The target is a PadR family transcriptional regulator from Eubacterium.

Target sequence: MASKNYFLNGVAELLILSILKNQDTYIYDIKKTISELTNDILPMSQNTIYAAAYKLENEEKISEYSKLVGRKRTRIYYHIEEPGLAYLEKLTSDYQMVTTNVCKILDYLSSNREENADE

Starting binder sequence: DLRRYMRLYAEYLRVMKRQTEASEAGDDARAVRLWRQGKPILDEMLPIARAAGMEEEHYQLIQQ

A model of the two together, with the target as the first chain:
Amino acid sequence: MASKNYFLNGVAELLILSILKNQDTYIYDIKKTISELTNDILPMSQNTIYAAAYKLENEEKISEYSKLVGRKRTRIYYHIEEPGLAYLEKLTSDYQMVTTNVCKILDYLSSNREENADE
Amino acid sequence: DLRRYMRLYAEYLRVMKRQTEASEAGDDARAVRLWRQGKPILDEMLPIARAAGMEEEHYQLIQQ
């Protein structure tokens, strides 16, 4: 069970935009998708998703619309807009650059420890 | 005005406490209704933050 979601808060916009690039959907489906694809290892709260979506909408990167589901239920769906697609490309590139270089540092330090131990 | 912003934020936190409780209980319909009740409060707070040049801080505050 995840004890802290601070890493997920840092990538919330990346994950939301990535899911919306695939299809328009609603907040609970985004939460469910992240949970299922990671086997509940990286659970993201609805509050985190709603807050990130609110920001993205105010920045015009996504839009919302109401959709009637059945007779009594209205769901709020989100759609990624062109500014959101451009931002997603930047976020994806930045994430890959950061993670790649963090791994280089960790690998170097692991090799450095091994080298010192042989001395 | 900072005083108005902080009063709105306190009101927002009270709504969000109830939304968190609904989400933890698995009551998704109630959680959605509570988000919709809180969103107008955020919409009222946002121009105050913008006028102070603190829009990004506003988003960071509500993301908790």

Every structure and every gain, loss or lack of effect described here is computed rather than measured.

## Mutant 1: I62->V

The substitution I62->V shortens a side chain in binder helix 3. The starting design cannot be placed reliably on the target, so I62 has no assignable contacts. The mutant ranks better and becomes the template, the design on which further substitutions are made. V62 rests against target A51 and Y54, where the smaller hydrophobic group may fit more easily.

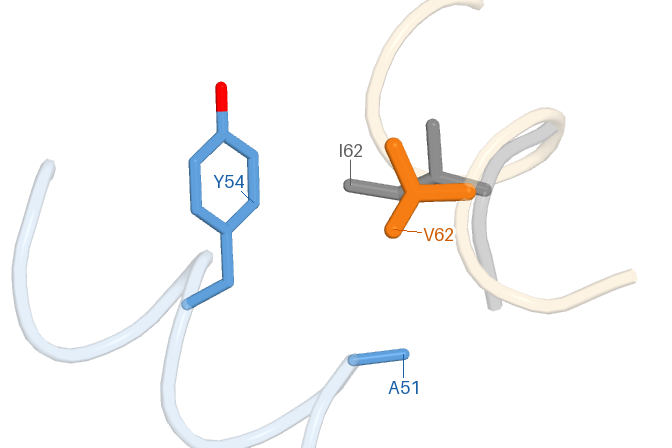
I62->V is shown with the old side chain in gray, the new one in orange, and target A51 and Y54 in blue. In every panel, a dashed line is a polar contact in that particular model; a bond that most other predictions lack is treated as absent in the text.

## Mutant 2: T20->E

Binder T20, in helix 1, hydrogen-bonds to target N47. With T20->E, predicted affinity falls sharply. The binder no longer has a dependable placement, perhaps because a long, charged glutamate cannot reproduce the close polar contact of threonine.

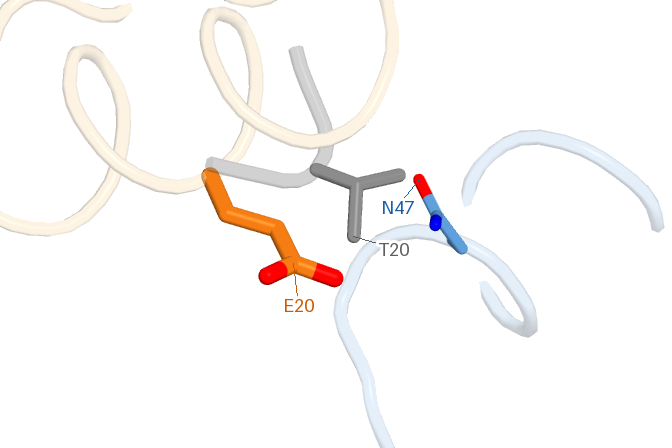
T20->E is shown beside target N47.

## Mutant 3: Q19->H

Q19->H alters the adjacent binder residue, which also hydrogen-bonds to target N47. The mutant ranks lower than the template, and its binding mode is uncertain. A rigid imidazole probably cannot position its polar atoms as the flexible glutamine does.

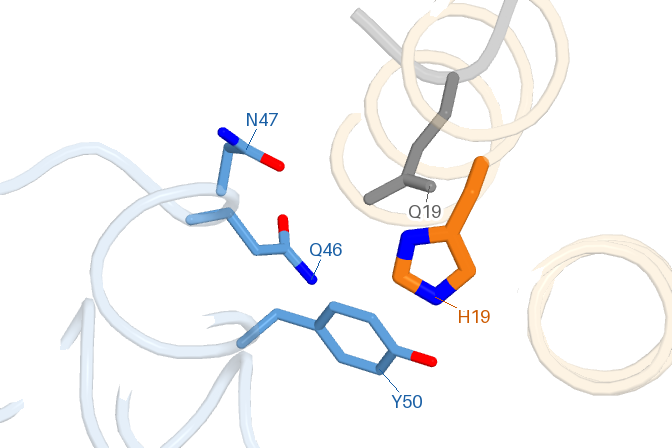
Q19->H is shown with target Q46, N47 and Y50.

## Mutant 4: Q63->D

Near the end of helix 3, binder Q63 lies against target A51. Q63->D is predicted to be strongly deleterious. No reliable complex emerges, but a short, charged aspartate seems a poor partner for the methyl group of alanine.

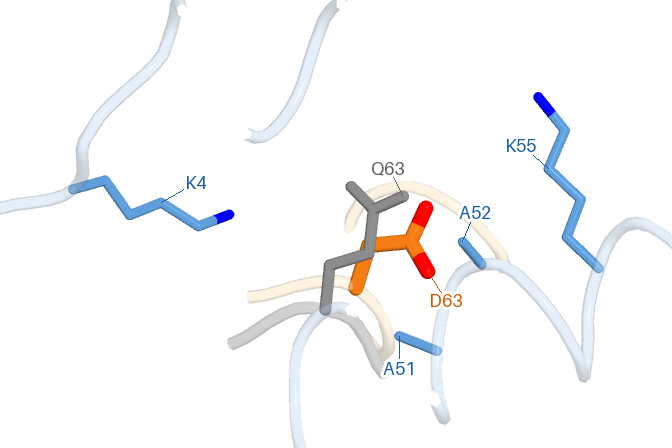
Q63->D is overlaid on the earlier design's pose, with target K4, A51, A52 and K55.

## Mutant 5: D28->M

D28->M replaces an acidic residue of binder helix 2 that contacts target Y28. The mutant ranks worse. Methionine still touches Y28, so this contact does not explain the decline, although the lost charge may matter.

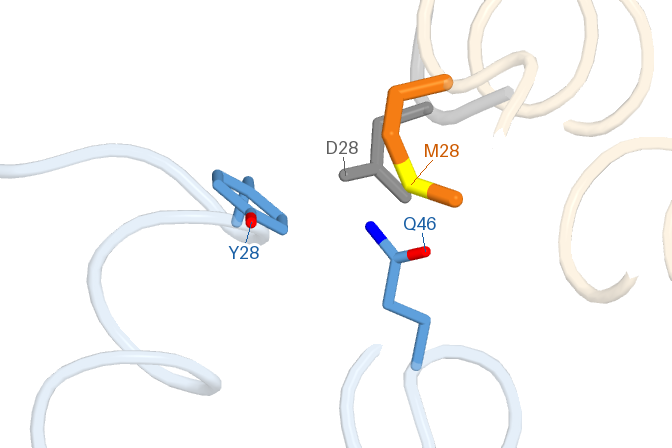
D28->M is shown with target Y28 and Q46.

## Mutant 6: R36->M

Binder R36, in helix 2, leans on target I76. When R36->M removes its charge, predicted affinity falls. Methionine finds no lasting partner, and the binder shifts. Binder D28 trades its contact with target Y28 for a salt bridge to R75, while binder K39 loses its salt bridge to target E64 and binder H58 its packing on target Y54. The arginine may help hold this template in register.

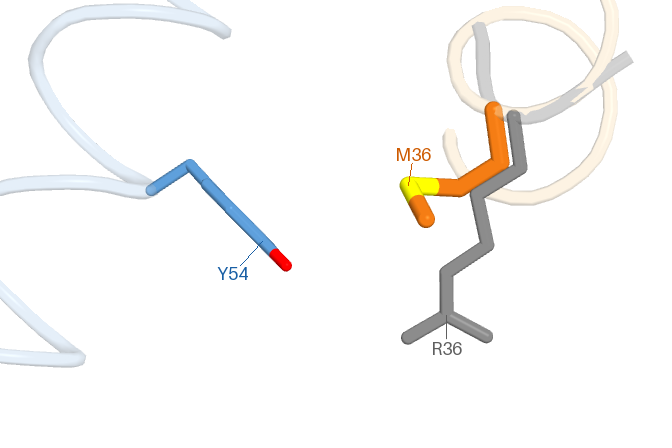
R36->M is shown with target Y54, the old binder overlaid on the new pose.

## Mutant 7: W35->A

W35->A removes a large ring from binder helix 2 that sits against target Y50 and Y54. The substitution is predicted to be deleterious and leaves the binder without a well-defined position. A methyl group is presumably too small to reach across these tyrosines.

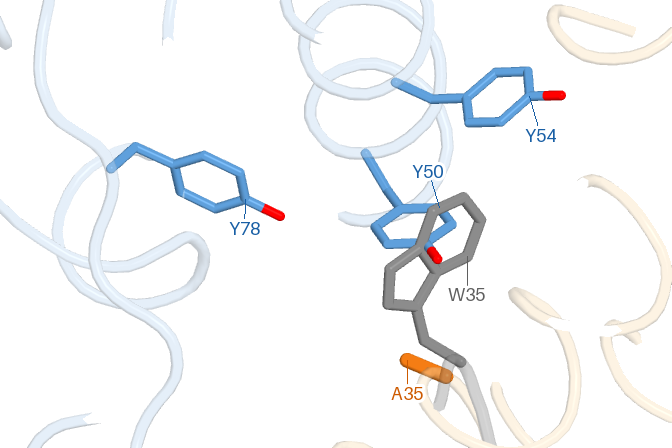
W35->A is shown with target Y50, Y54 and Y78.

## Mutant 8: H58->F

In helix 3, binder H58 both packs against target Y54 and hydrogen-bonds to it. The H58->F mutant ranks higher, making H58->F/I62->V the template.

Phenylalanine keeps the packing without the hydrogen bond, which suggests that a nonpolar ring serves Y54 well here. The binder also moves: its M16 and Q19 engage target Y50, and its D28 passes from target Y28 to R75. Binder T20 loses its hydrogen bond to target N47, and binder R36 leaves target I76. Some of the gain may come from this rearrangement.

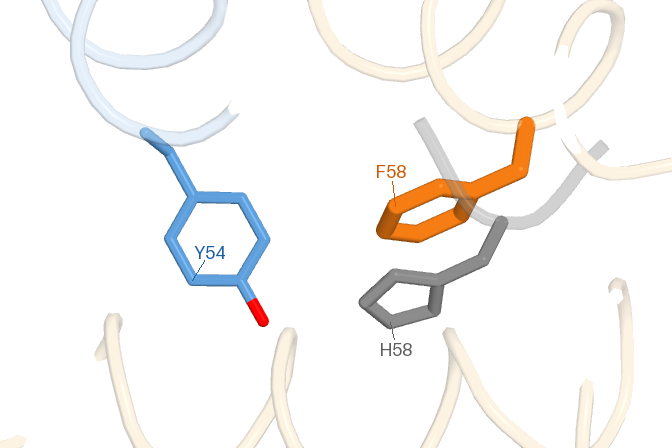
H58->F is shown beside target Y54.

## Mutant 9: W35->H

Binder W35 now contacts target Y50, Y54 and I76, and W35->H gives it a smaller, more polar ring. Predicted affinity rises greatly, and the substitution joins the template.

H35 gives up Y54 but packs against target Y50, I76 and Y78, hydrogen-bonds to E64, and makes a backbone hydrogen bond with Y50. In helix 1, binder Y12, M16 and S23 gain contacts with target Y50, N47 and Y28, respectively, although binder Q19 loses its hydrogen bond to Y50. Taken with the alanine result, this suggests that the site needs a ring for packing and prefers a compact one that also satisfies nearby polar groups.

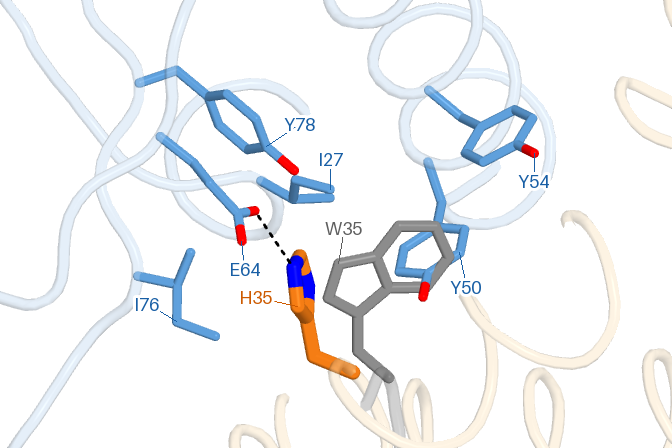
W35->H is shown with target I27, Y50, Y54, E64, I76 and Y78.

## Mutant 10: S23->E

Binder S23, in helix 1, touches target Y28 and hydrogen-bonds to Q46. The S23->E mutant ranks far lower. Glutamate keeps both interactions, and binder V32 and Q63 gain contacts with target T74 and T48. However, binder M16 leaves target N47, and binder H35 loses its backbone hydrogen bond with target Y50 and its packing on Y78. Accommodating the longer, charged side chain probably disturbs the center of the interface.

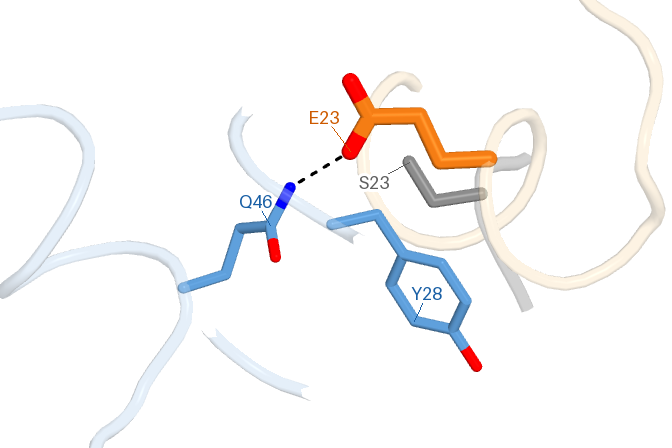
S23->E is shown with target Y28 and Q46.

## Mutant 11: L13->K

L13->K puts a positive charge on a residue of binder helix 1 that only grazes target N47. The change is predicted to be neutral and is not retained. Lysine is just as marginal, which may explain the tolerance. Elsewhere, binder T20 and V32 gain packing contacts while M16 and H35 lose the same ones as in S23->E, so those losses alone cannot account for that mutant's decline.

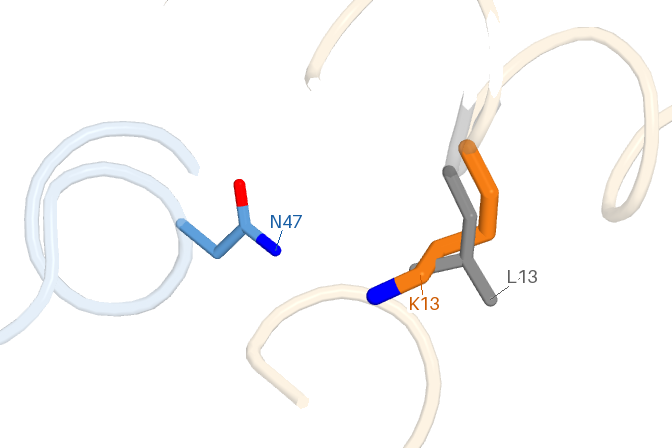
L13->K is shown beside target N47.

## Mutant 12: M16->L

From helix 1, binder M16 lies across target N47 and Y50. M16->L keeps the position hydrophobic, and predicted affinity falls steeply. Leucine touches the same two residues, while binder T20 gains target Q46 and binder H35 loses target Y78. These small changes do not explain so large an effect. Branched leucine may follow the surface less closely than flexible methionine.

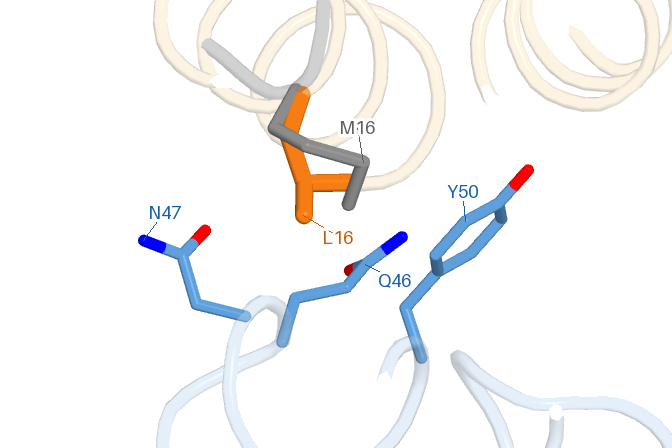
M16->L is shown with target Q46, N47 and Y50.

## Mutant 13: E56->I

Binder E56, in helix 3, has no persistent contact with the target. The E56->I mutant ranks about level with the template, which stays in place. Isoleucine finds no partner either, so its hydrophobic surface probably goes unused.

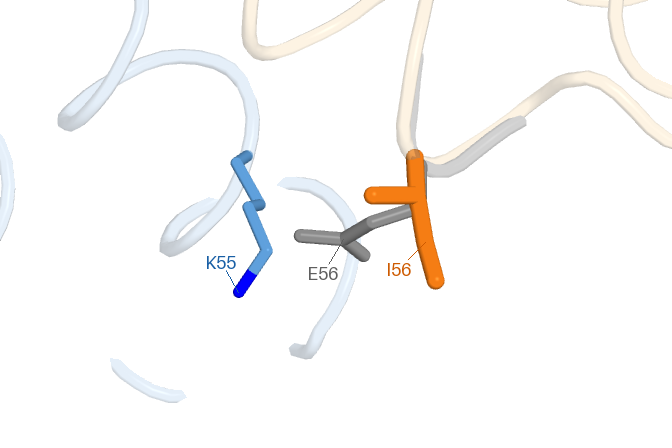
E56->I is shown with target K55.

## Mutant 14: V32->R

V32->R lengthens and charges a residue of binder helix 2 that rests on target I76. Predicted affinity is essentially unchanged, and valine is kept. Arginine maintains the I76 contact and reaches target T74, while binder H35 adds a hydrogen bond to target Y78. The aliphatic stem of arginine may stand in for valine, with the added contacts offset by the cost of ordering a long side chain.

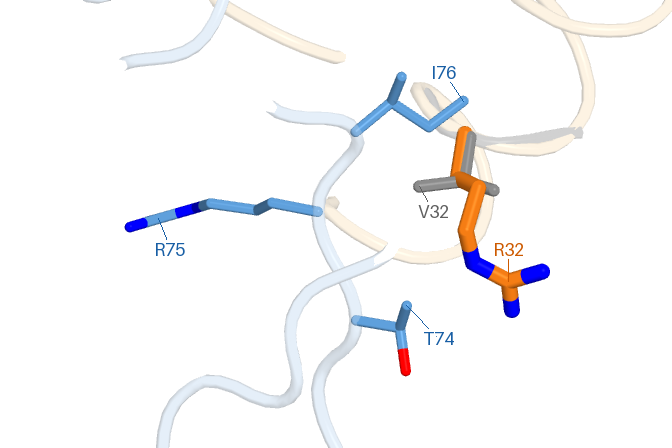
V32->R is shown with target T74, R75 and I76.

## Mutant 15: R36->H

In the current template, binder R36 hydrogen-bonds to target S66. R36->H is predicted to be neutral and is not carried forward. Histidine merely brushes target I76, and binder H35 loses its packing on target Y78. The S66 bond thus appears dispensable. Methionine may fare worse than histidine because it is nonpolar, but the two are tested on different templates.

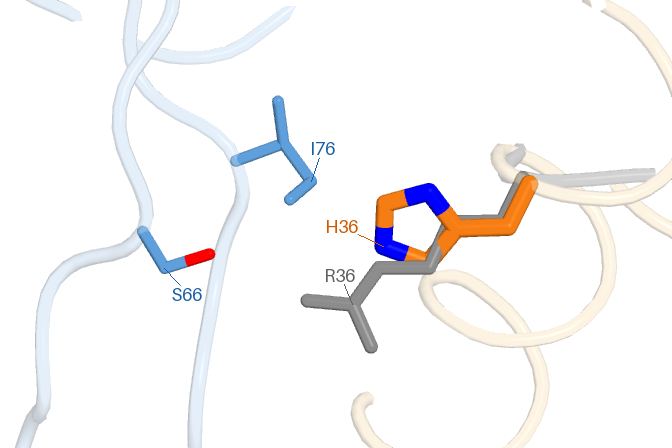
R36->H is shown with target S66 and I76.

## Mutant 16: E56->R

E56->R reverses the charge of binder E56, which lacks a stable partner on the target. The mutant ranks about the same, and the template is unchanged. Arginine also forms no lasting contact. Similar results for acidic, hydrophobic and basic residues suggest that this position lies outside the working interface.

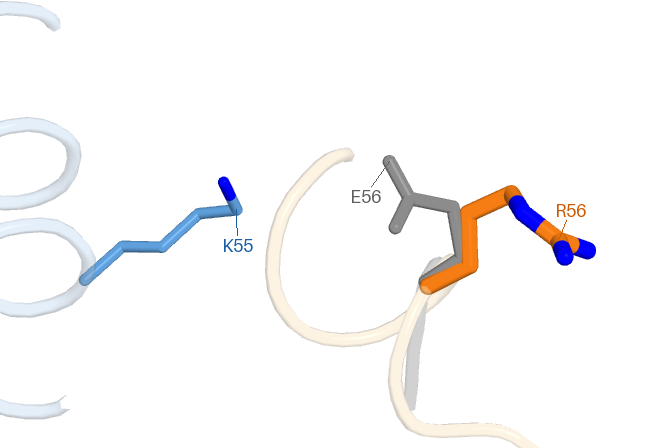
E56->R is shown with target K55.

## The resulting design

The best design is W35->H/H58->F/I62->V, which ranks far better than the start and has a confidently predicted interface.

Final binder sequence: DLRRYMRLYAEYLRVMKRQTEASEAGDDARAVRLHRQGKPILDEMLPIARAAGMEEEFYQLVQQ

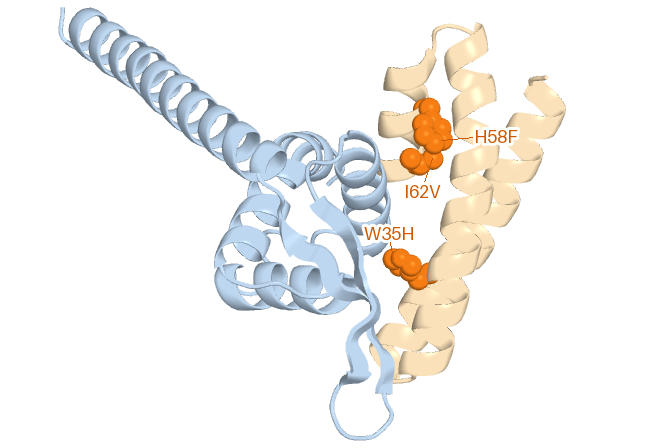
The whole final complex is shown with the target in pale blue, the binder in pale orange, and side chains that differ from the start as orange spheres.

## What the target wants from a binder

The predictions favor a binder that surrounds target Y50 and Y54 with closely fitting side chains. At binder position 35, they prefer a compact polar ring that packs among target Y50, I76 and Y78 and hydrogen-bonds to E64. In helix 3, they favor a nonpolar aromatic residue at 58 against target Y54 and a small hydrophobic one at 62 against target A51. Binder Y12, L42, D43 and Y59 also pack on the two tyrosines, although their contributions are untested.

In helix 1, the favored residues are a flexible methionine at 16 and uncharged polar side chains at 19, 20 and 23, near target Q46, N47 and Y50. Complementary charges complete the modelled interface: binder E24 pairs with target K31, binder D28 with target R73 and R75, and binder K39 with target E57 and E64.

The predictions argue against glutamate at binder positions 20 and 23, aspartate at 63 and leucine at 16, and less strongly against histidine at 19, alanine at 35 and methionine at 28 or 36. Positions 13, 32 and 56 tolerate the substitutions tried, with no predicted gain in affinity.